A tyrosine on a β-strand, with a lysine and an aspartate close by in the chain and a helix alongside, marked the binding site on the target, an SCP2 sterol-binding domain-containing protein from Actinomycetes. The binder was a nanobody of 114 residues, numbered here sequentially rather than by an antibody scheme.

Target sequence: MGESKPVFGTLGFYVAMAEALNADPEWAERGKALEATMIYAYGEPINRYFYMRFEGGKVYDVTELSSLEERAAQFVVSGTGESWRAVMQKEVKPATAMATGKLKVKGKQTYLLKNMGAFTRILDVMTSLDPVYE

Starting nanobody: QVQLVETGGGLVQPGGSLRLSCTASGFTLRLRTTTWYRQAPGKQRELVAVIQASGDRTNYTDSVRGRFTISRDNTKNMVYLQMNSLKPEDTAVYYCNVLGLRSWGQGTQVTVSS

This is the structural model for those sequences.
Amino acid sequence: MGESKPVFGTLGFYVAMAEALNADPEWAERGKALEATMIYAYGEPINRYFYMRFEGGKVYDVTELSSLEERAAQFVVSGTGESWRAVMQKEVKPATAMATGKLKVKGKQTYLLKNMGAFTRILDVMTSLDPVYE
Amino acid sequence: QVQLVETGGGLVQPGGSLRLSCTASGFTLRLRTTTWYRQAPGKQRELVAVIQASGDRTNYTDSVRGRFTISRDNTKNMVYLQMNSLKPEDTAVYYCNVLGLRSWGQGTQVTVSS
Repeated sequence: MGESKPVFGTLGFYVAMAEALNADPEWAERGKALEATMIYAYGEPINRYFYMRFEGGKVYDVTELSSLEERAAQFVVSGTGESWRAVMQKEVKPATAMATGKLKVKGKQTYLLKNMGAFTRILDVMTSLDPVYE
Repeated sequence: QVQLVETGGGLVQPGGSLRLSCTASGFTLRLRTTTWYRQAPGKQRELVAVIQASGDRTNYTDSVRGRFTISRDNTKNMVYLQMNSLKPEDTAVYYCNVLGLRSWGQGTQVTVSS
């Protein structure tokens, strides 16, 4: 069955991303140790917040929040709408975006540093979905 | 053995209502995000509604907001899609999908026609 391309900055994009991660054999090996709750925060002009729960690398819960304060998460990945667009359109590599602060990650630093490869890999998978823009 | 079965489709007049059911066996729906998708002839499959695993937060695509309601009965391990004020453009095969399951059921046909 064919799948439509998801729309940038929407809940449908994050459902598709979670399905792609859960189905990817390469991610099954590289991400299997990841235990985290995460919020992907899109700032101005988008102002949307997407919550994901990782258990053993798999994503079983995806939802959209109305604000960062609605639900606590162990990690928050944030950027402006333009920063997210630049990453998703492959103008900036995810690792570079995190290193330069275009995408900021807040959370327990020892866990972040130990798992930096997994965090950047999740963003790589997001860019591979090749979303449409509205 | 893990299975999803969609039921409740049928032929209905514009303005009518149908309730679709997604029955799960071999796993527990309350632990996973469940999504209804639909696919009309000649079109790509589209997301319709989402219900989160850890609560009753729901989201809808704009074309169905206010008309469709997704809900879950954890005692029966079922997810529902209540479809009200049906329009011809709602005609499609409807599928439920459970995050992490990696398979699709056969779907259930909904036809809205006078």

All structures and outcomes were computed, and none was confirmed by experiment. Each mutant was compared with the parent sequence, meaning the best design up to that point.

## Mutant 1: R32Y and R102D

R32Y with R102D shifted predicted binding downward. In the parent, CDR1 Arg32 lay against target Tyr60, while CDR3 Arg102 touched target Ala23 and hydrogen-bonded to its backbone. Aspartate is shorter and cannot donate that bond, but the mutant could not be placed reliably, and neither mutation could be singled out. The parent was kept.

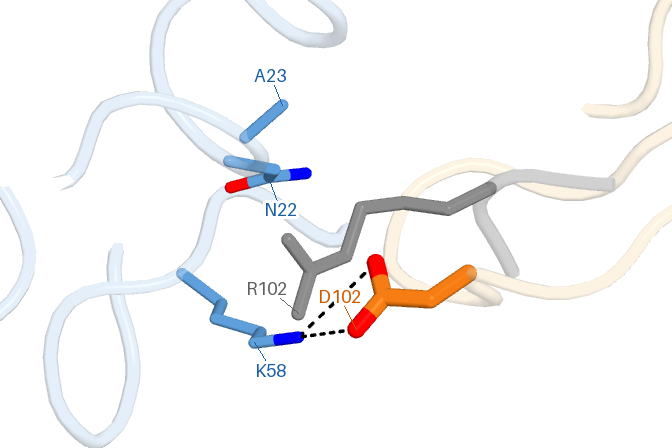
R102D near target Asn22, Ala23 and Lys58, with the old side chain in gray, the new one in orange and target residues in blue. Dashes in these pictures mark polar contacts in a single prediction; the text goes by what most predictions agree on, which may be fewer bonds.

## Mutant 2: T33W

T33W was expected to weaken binding. CDR1 Thr33 had paired backbone to backbone with target Tyr60, and also hydrogen-bonded to Asp61 and the backbone of Val62. Tryptophan removed the hydroxyl and probably added too much bulk so close to the strand. No dependable complex emerged, and threonine stayed.

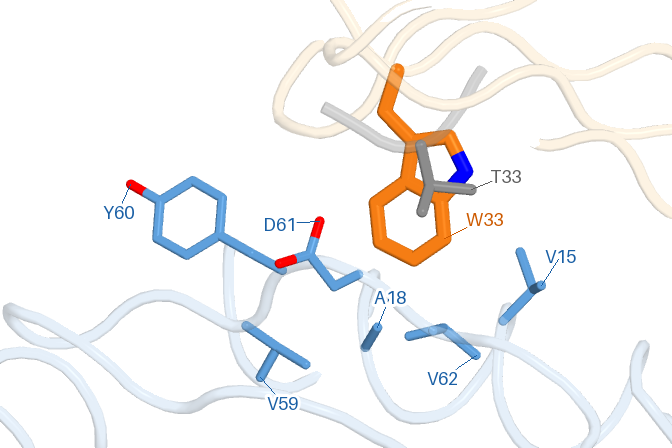
T33W with target Val15, Ala18 and Val59 through Val62.

## Mutant 3: R57G and L99I

With R57G and L99I, the modelled binder held the target less firmly. CDR2 Arg57 had rested on target Thr63 and formed a salt bridge with Glu70, while CDR3 Leu99 touched target Ala18, Glu19, Tyr60 and Val62. Glycine removed a side chain, and isoleucine moved a branch toward the backbone. Either might explain the uncertain docking, and both were dropped.

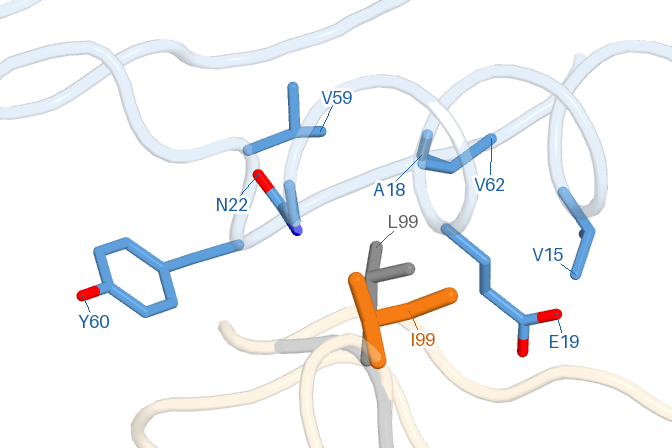
L99I among target Val15, Ala18, Glu19, Asn22, Val59, Tyr60 and Val62.

## Mutant 4: R32Y and N97V

Once R32Y and N97V were made, the predicted interaction was undermined. Binder Arg32 had contacted target Tyr60, and CDR3 Asn97 had hydrogen-bonded to Glu19 on the target helix. Valine offers that carboxylate no polar partner, a possible cost, but the binding mode was unresolved and the two effects could not be separated. The parent was retained.

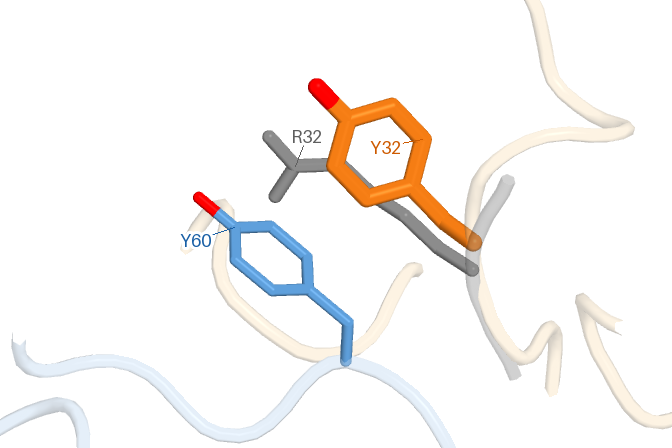
R32Y beside target Tyr60.

## Mutant 5: T35R

The T35R mutant underperformed the parent sequence in predicted binding. CDR1 Thr35 had only grazed target Val15, so little direct contact was at stake. A long, charged arginine may have fitted poorly beside this nonpolar helix residue, although no trustworthy placement was available to show it. The mutation was discarded.

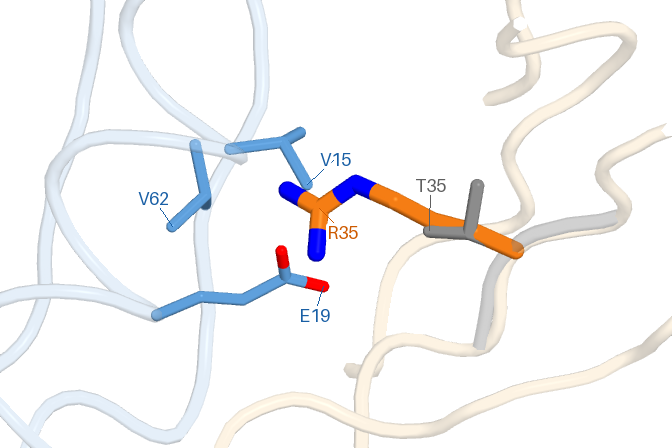
T35R laid onto the earlier design's pose, with target Val15, Glu19 and Val62.

## Mutant 6: V50K and L99V

Against the parent sequence, V50K with L99V was predicted to give a poorer binder. CDR2 Val50 had made a hydrophobic contact with target Leu11, and binder Leu99 had spanned helix and strand. Lysine brought charge to the first contact, and valine shortened the reach of the second. Either could have left the complex ill-defined, and neither was kept.

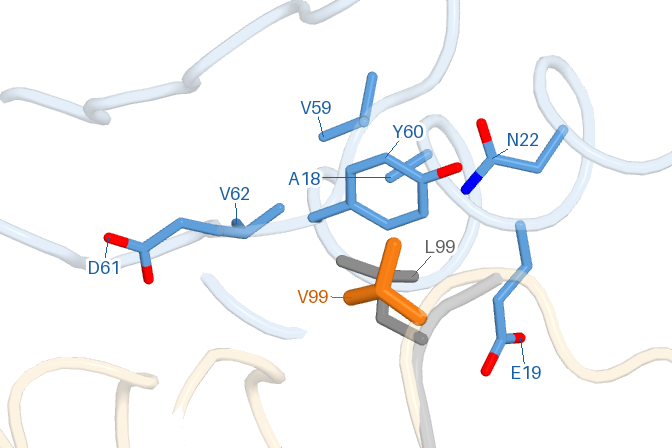
L99V laid onto the earlier design's pose, with target Ala18, Glu19, Asn22 and Val59 through Val62.

## Mutant 7: T33H

T33H moved computed binding downward. The hydrogen bonds from binder Thr33 to target Tyr60, Asp61 and Val62 gave way to an uncertain arrangement. Histidine can hydrogen-bond, so polarity alone seemed insufficient. Together with T33W, this suggested that a ring fitted poorly where a small hydroxyl-bearing residue had sat. Threonine again stayed.

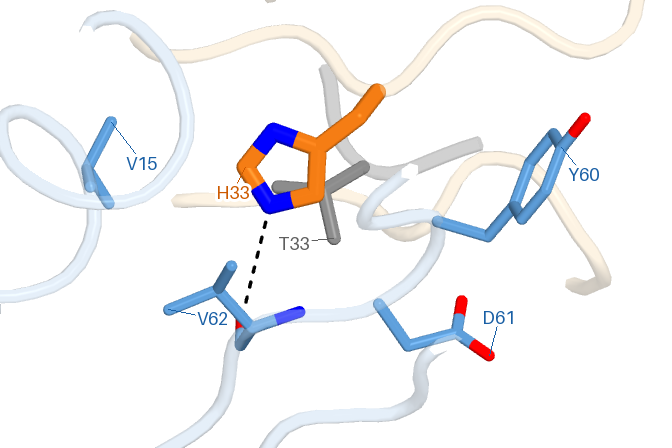
T33H with target Val15, Tyr60, Asp61 and Val62.

## Mutant 8: L31R and Q52M

L31R with Q52M was expected to improve binding greatly. CDR1 Leu31 had only brushed target Arg53 and Tyr60. Arg31 formed a salt bridge with target Glu55 and a backbone hydrogen bond to Arg53, despite lying near that residue's like charge. In CDR2, Gln52 had touched target Thr63, whereas the flexible, nonpolar Met52 lay across Tyr51, Asp61, Thr63 and Arg71.

Elsewhere, binder Asp56 gained a salt bridge with target Arg71, and binder Arg57 settled against Glu70. Binder Ala53, Leu99 and Arg102 lost packing against target Asp61, Val62 and Ala23, respectively. Charge pairing and broader coverage of the sheet plausibly outweighed these losses, though the credit could not be divided. This mutant became the parent sequence.

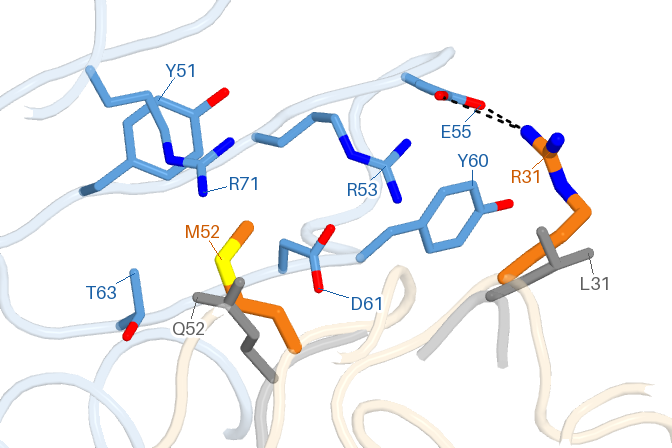
Q52M and L31R with target Tyr51, Arg53, Glu55, Tyr60, Asp61, Thr63 and Arg71.

## Mutant 9: S54D and R57I

With S54D and R57I, the binder was predicted to hold the target more firmly. CDR2 Ser54 had no stable contact in this parent, whereas Asp54 formed a salt bridge with target Arg71. Binder Ile57 gave up the arginine's salt bridge to target Glu70 and its hydrogen bonds to Ser66 and the Glu64 backbone. It still lay against Thr63 and Glu70, and now also against Arg71. Framework Gln44 lost a hydrogen bond to the backbone of target Ser4.

Both mutations made CDR2 more negative near target Arg71, which may have been their shared benefit. Both were carried forward.

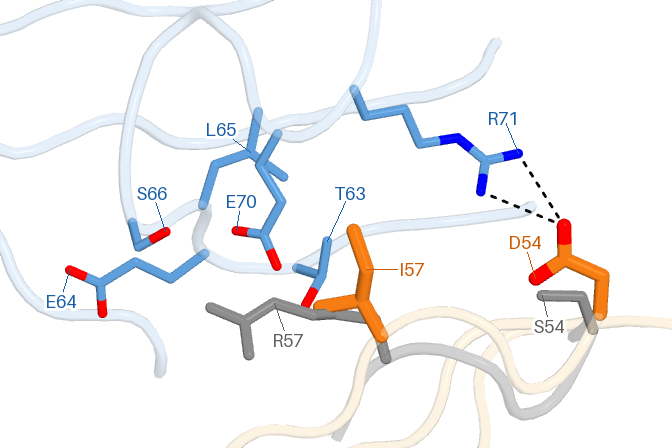
R57I and S54D with target Thr63, Glu64, Leu65, Ser66, Glu70 and Arg71.

## Mutant 10: R32Y

Once R32Y was made alone, the modelled interaction was strengthened. Binder Tyr32 lay against target Tyr60 as the arginine had, but offered an aromatic surface. Binder Arg31 gained packing on Tyr60, Thr33 gained packing on Asp61, and framework Tyr37 formed a hydrogen bond to target Glu19. Binder Leu99 lost its contact with Glu19, and Gly100 lost a backbone hydrogen bond to it.

The ring may have seated CDR1 better on the strand. Its poorer showing in mutants 1 and 4 could therefore have reflected the accompanying mutations or the earlier parent. Tyr32 joined the parent sequence.

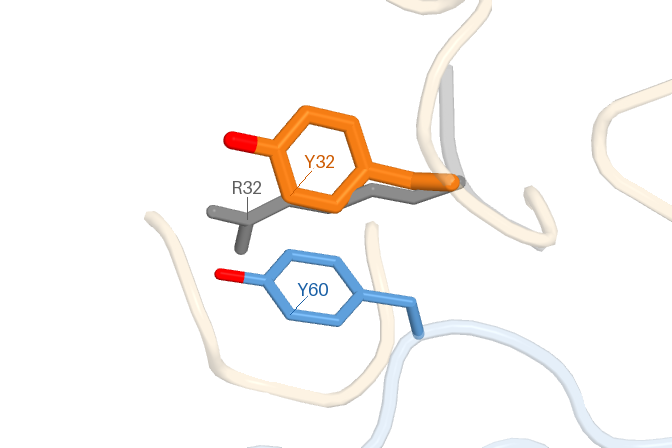
R32Y next to target Tyr60.

## Mutant 11: D56E and L99S

In predicted binding, the D56E and L99S mutant fell far below the parent sequence. Binder Asp56 had paired with target Arg71. Binder Leu99 now lay against target Ala18 and Val59 through Val62, with a backbone hydrogen bond to Asn22. Glutamate kept the charge at greater length, while serine removed most of a hydrophobic side chain. The latter seemed the larger disturbance, but it was not isolated and no reliable complex was obtained. Both were dropped.

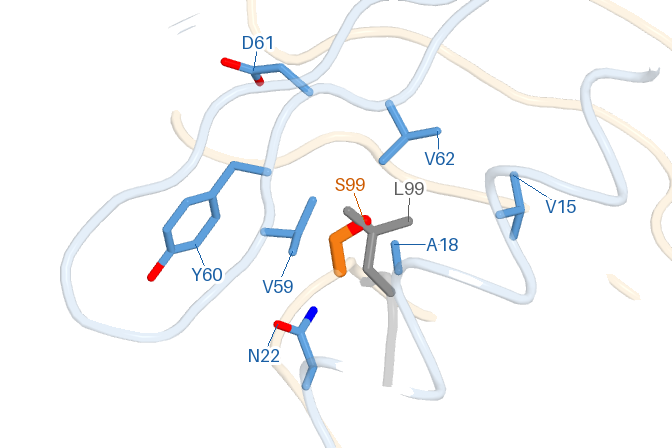
L99S with target Val15, Ala18, Asn22 and Val59 through Val62.

## Mutant 12: V50W and L101H

Relative to the parent sequence, V50W with L101H was predicted to give a much poorer binder. Binder Val50 had touched target Leu11, and CDR3 Leu101 had rested on target Asn22, Lys58 and Tyr60. Tryptophan may have crowded the first site, or the more polar histidine may have suited the second less well. The docking was too uncertain to decide, and the parent stood.

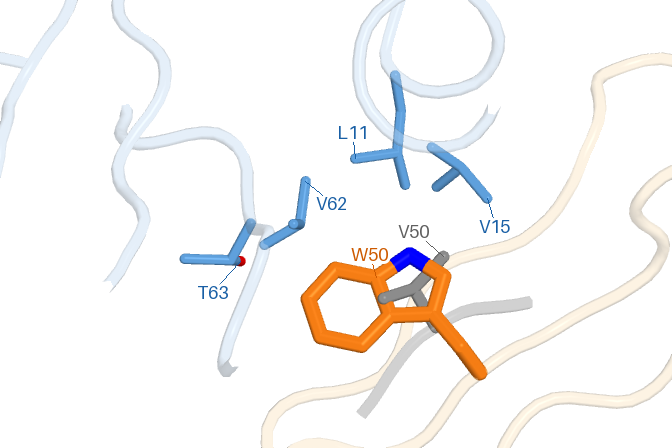
V50W with target Leu11, Val15, Val62 and Thr63.

## Mutant 13: M52F and L99S

M52F with L99S sent predicted binding sharply downward. A rigid phenylalanine might not follow the surface that binder Met52 had covered across target Tyr51, Asp61, Thr63 and Arg71. Serine again removed the leucine between the target helix and strand, and the complex was again unresolved. The recurrence cast suspicion on L99S without clearing M52F, and neither was adopted.

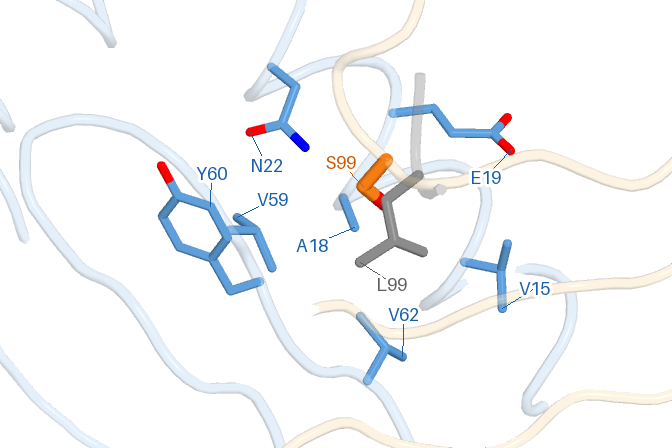
L99S laid onto the earlier design's pose, with target Val15, Ala18, Glu19, Asn22, Val59, Tyr60 and Val62.

## Mutant 14: R31Y and I57V

R31Y with I57V was expected to weaken binding severely. Binder Arg31 had formed a salt bridge with target Glu55, packed against and hydrogen-bonded to Tyr60, and bonded through its backbone to Arg53. Tyrosine could not supply the charge, and valine trimmed the side chain that had met target Thr63, Glu70 and Arg71. With no credible placement, their shares remained unknown. The parent was kept.

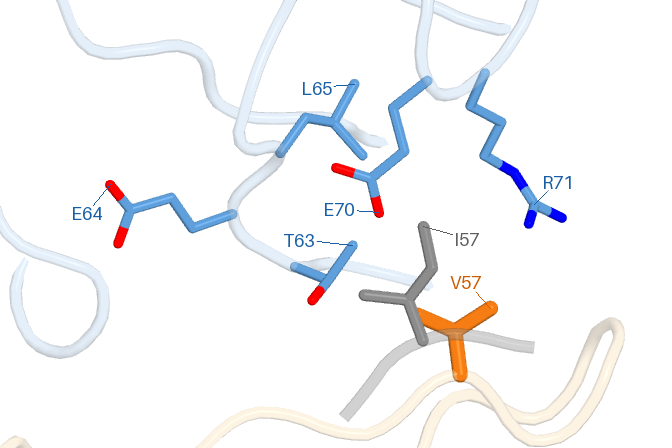
I57V with target Thr63, Glu64, Leu65, Glu70 and Arg71.

## Mutant 15: N59L

With N59L, the modelled binder held the target far less firmly. CDR2 Asn59 had touched target Leu11 and Glu64 while hydrogen-bonding to Thr63 and the Glu64 backbone. Leucine is similar in size but has no amide, and the mutant found no well-defined position. Those hydrogen bonds probably mattered more than added hydrophobicity beside Leu11, and asparagine was retained.

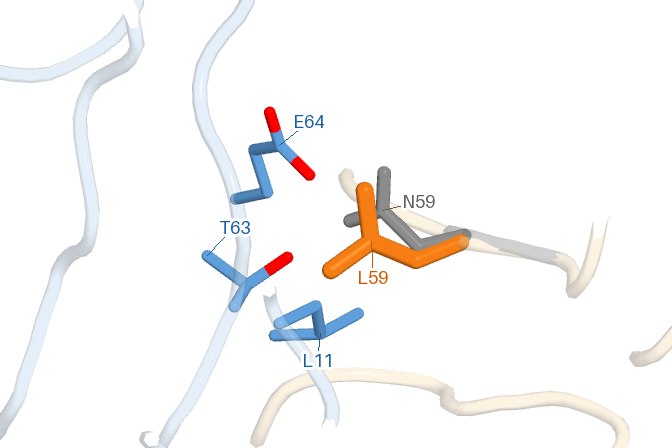
N59L laid onto the earlier design's pose, with target Leu11, Thr63 and Glu64.

## The resulting design

Mutant 10 was the best overall, carrying L31R, R32Y, Q52M, S54D and R57I. Its interface was modelled with confidence, and its predicted binding was far better than that of the starting nanobody.

Final sequence: QVQLVETGGGLVQPGGSLRLSCTASGFTLRRYTTTWYRQAPGKQRELVAVIMADGDITNYTDSVRGRFTISRDNTKNMVYLQMNSLKPEDTAVYYCNVLGLRSWGQGTQVTVSS

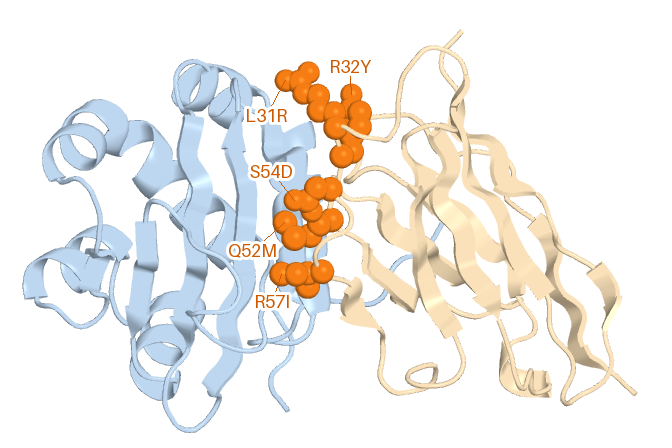
The whole final complex, with the target in pale blue, the binder in pale orange and side chains that differ from the start as orange spheres.

The predictions favored a binder anchored along the target strand from Tyr60 to Glu64. Single mutations gave the clearest guidance: a small threonine at binder position 33 to hydrogen-bond along the strand, an aromatic tyrosine at 32 against target Tyr60, and a polar asparagine at 59 for target Thr63 and Glu64.

Paired mutations, which were less decisive about individual positions, supported binder Arg31 opposite target Glu55, a flexible Met52 across the sheet, and Asp54, Asp56 and a nonpolar Ile57 around target Arg71. Aliphatic side chains completed the modelled interface, with binder Val50 on target Leu11, Leu99 between helix and strand, and Leu101 beside Tyr60.

The predictions disfavored large rings at binder position 33, arginine at 35 and leucine at 59. Every mutant that replaced Val50 or Leu99 also fared worse, although always with a second mutation present, so the predictions tentatively favored leaving both unchanged.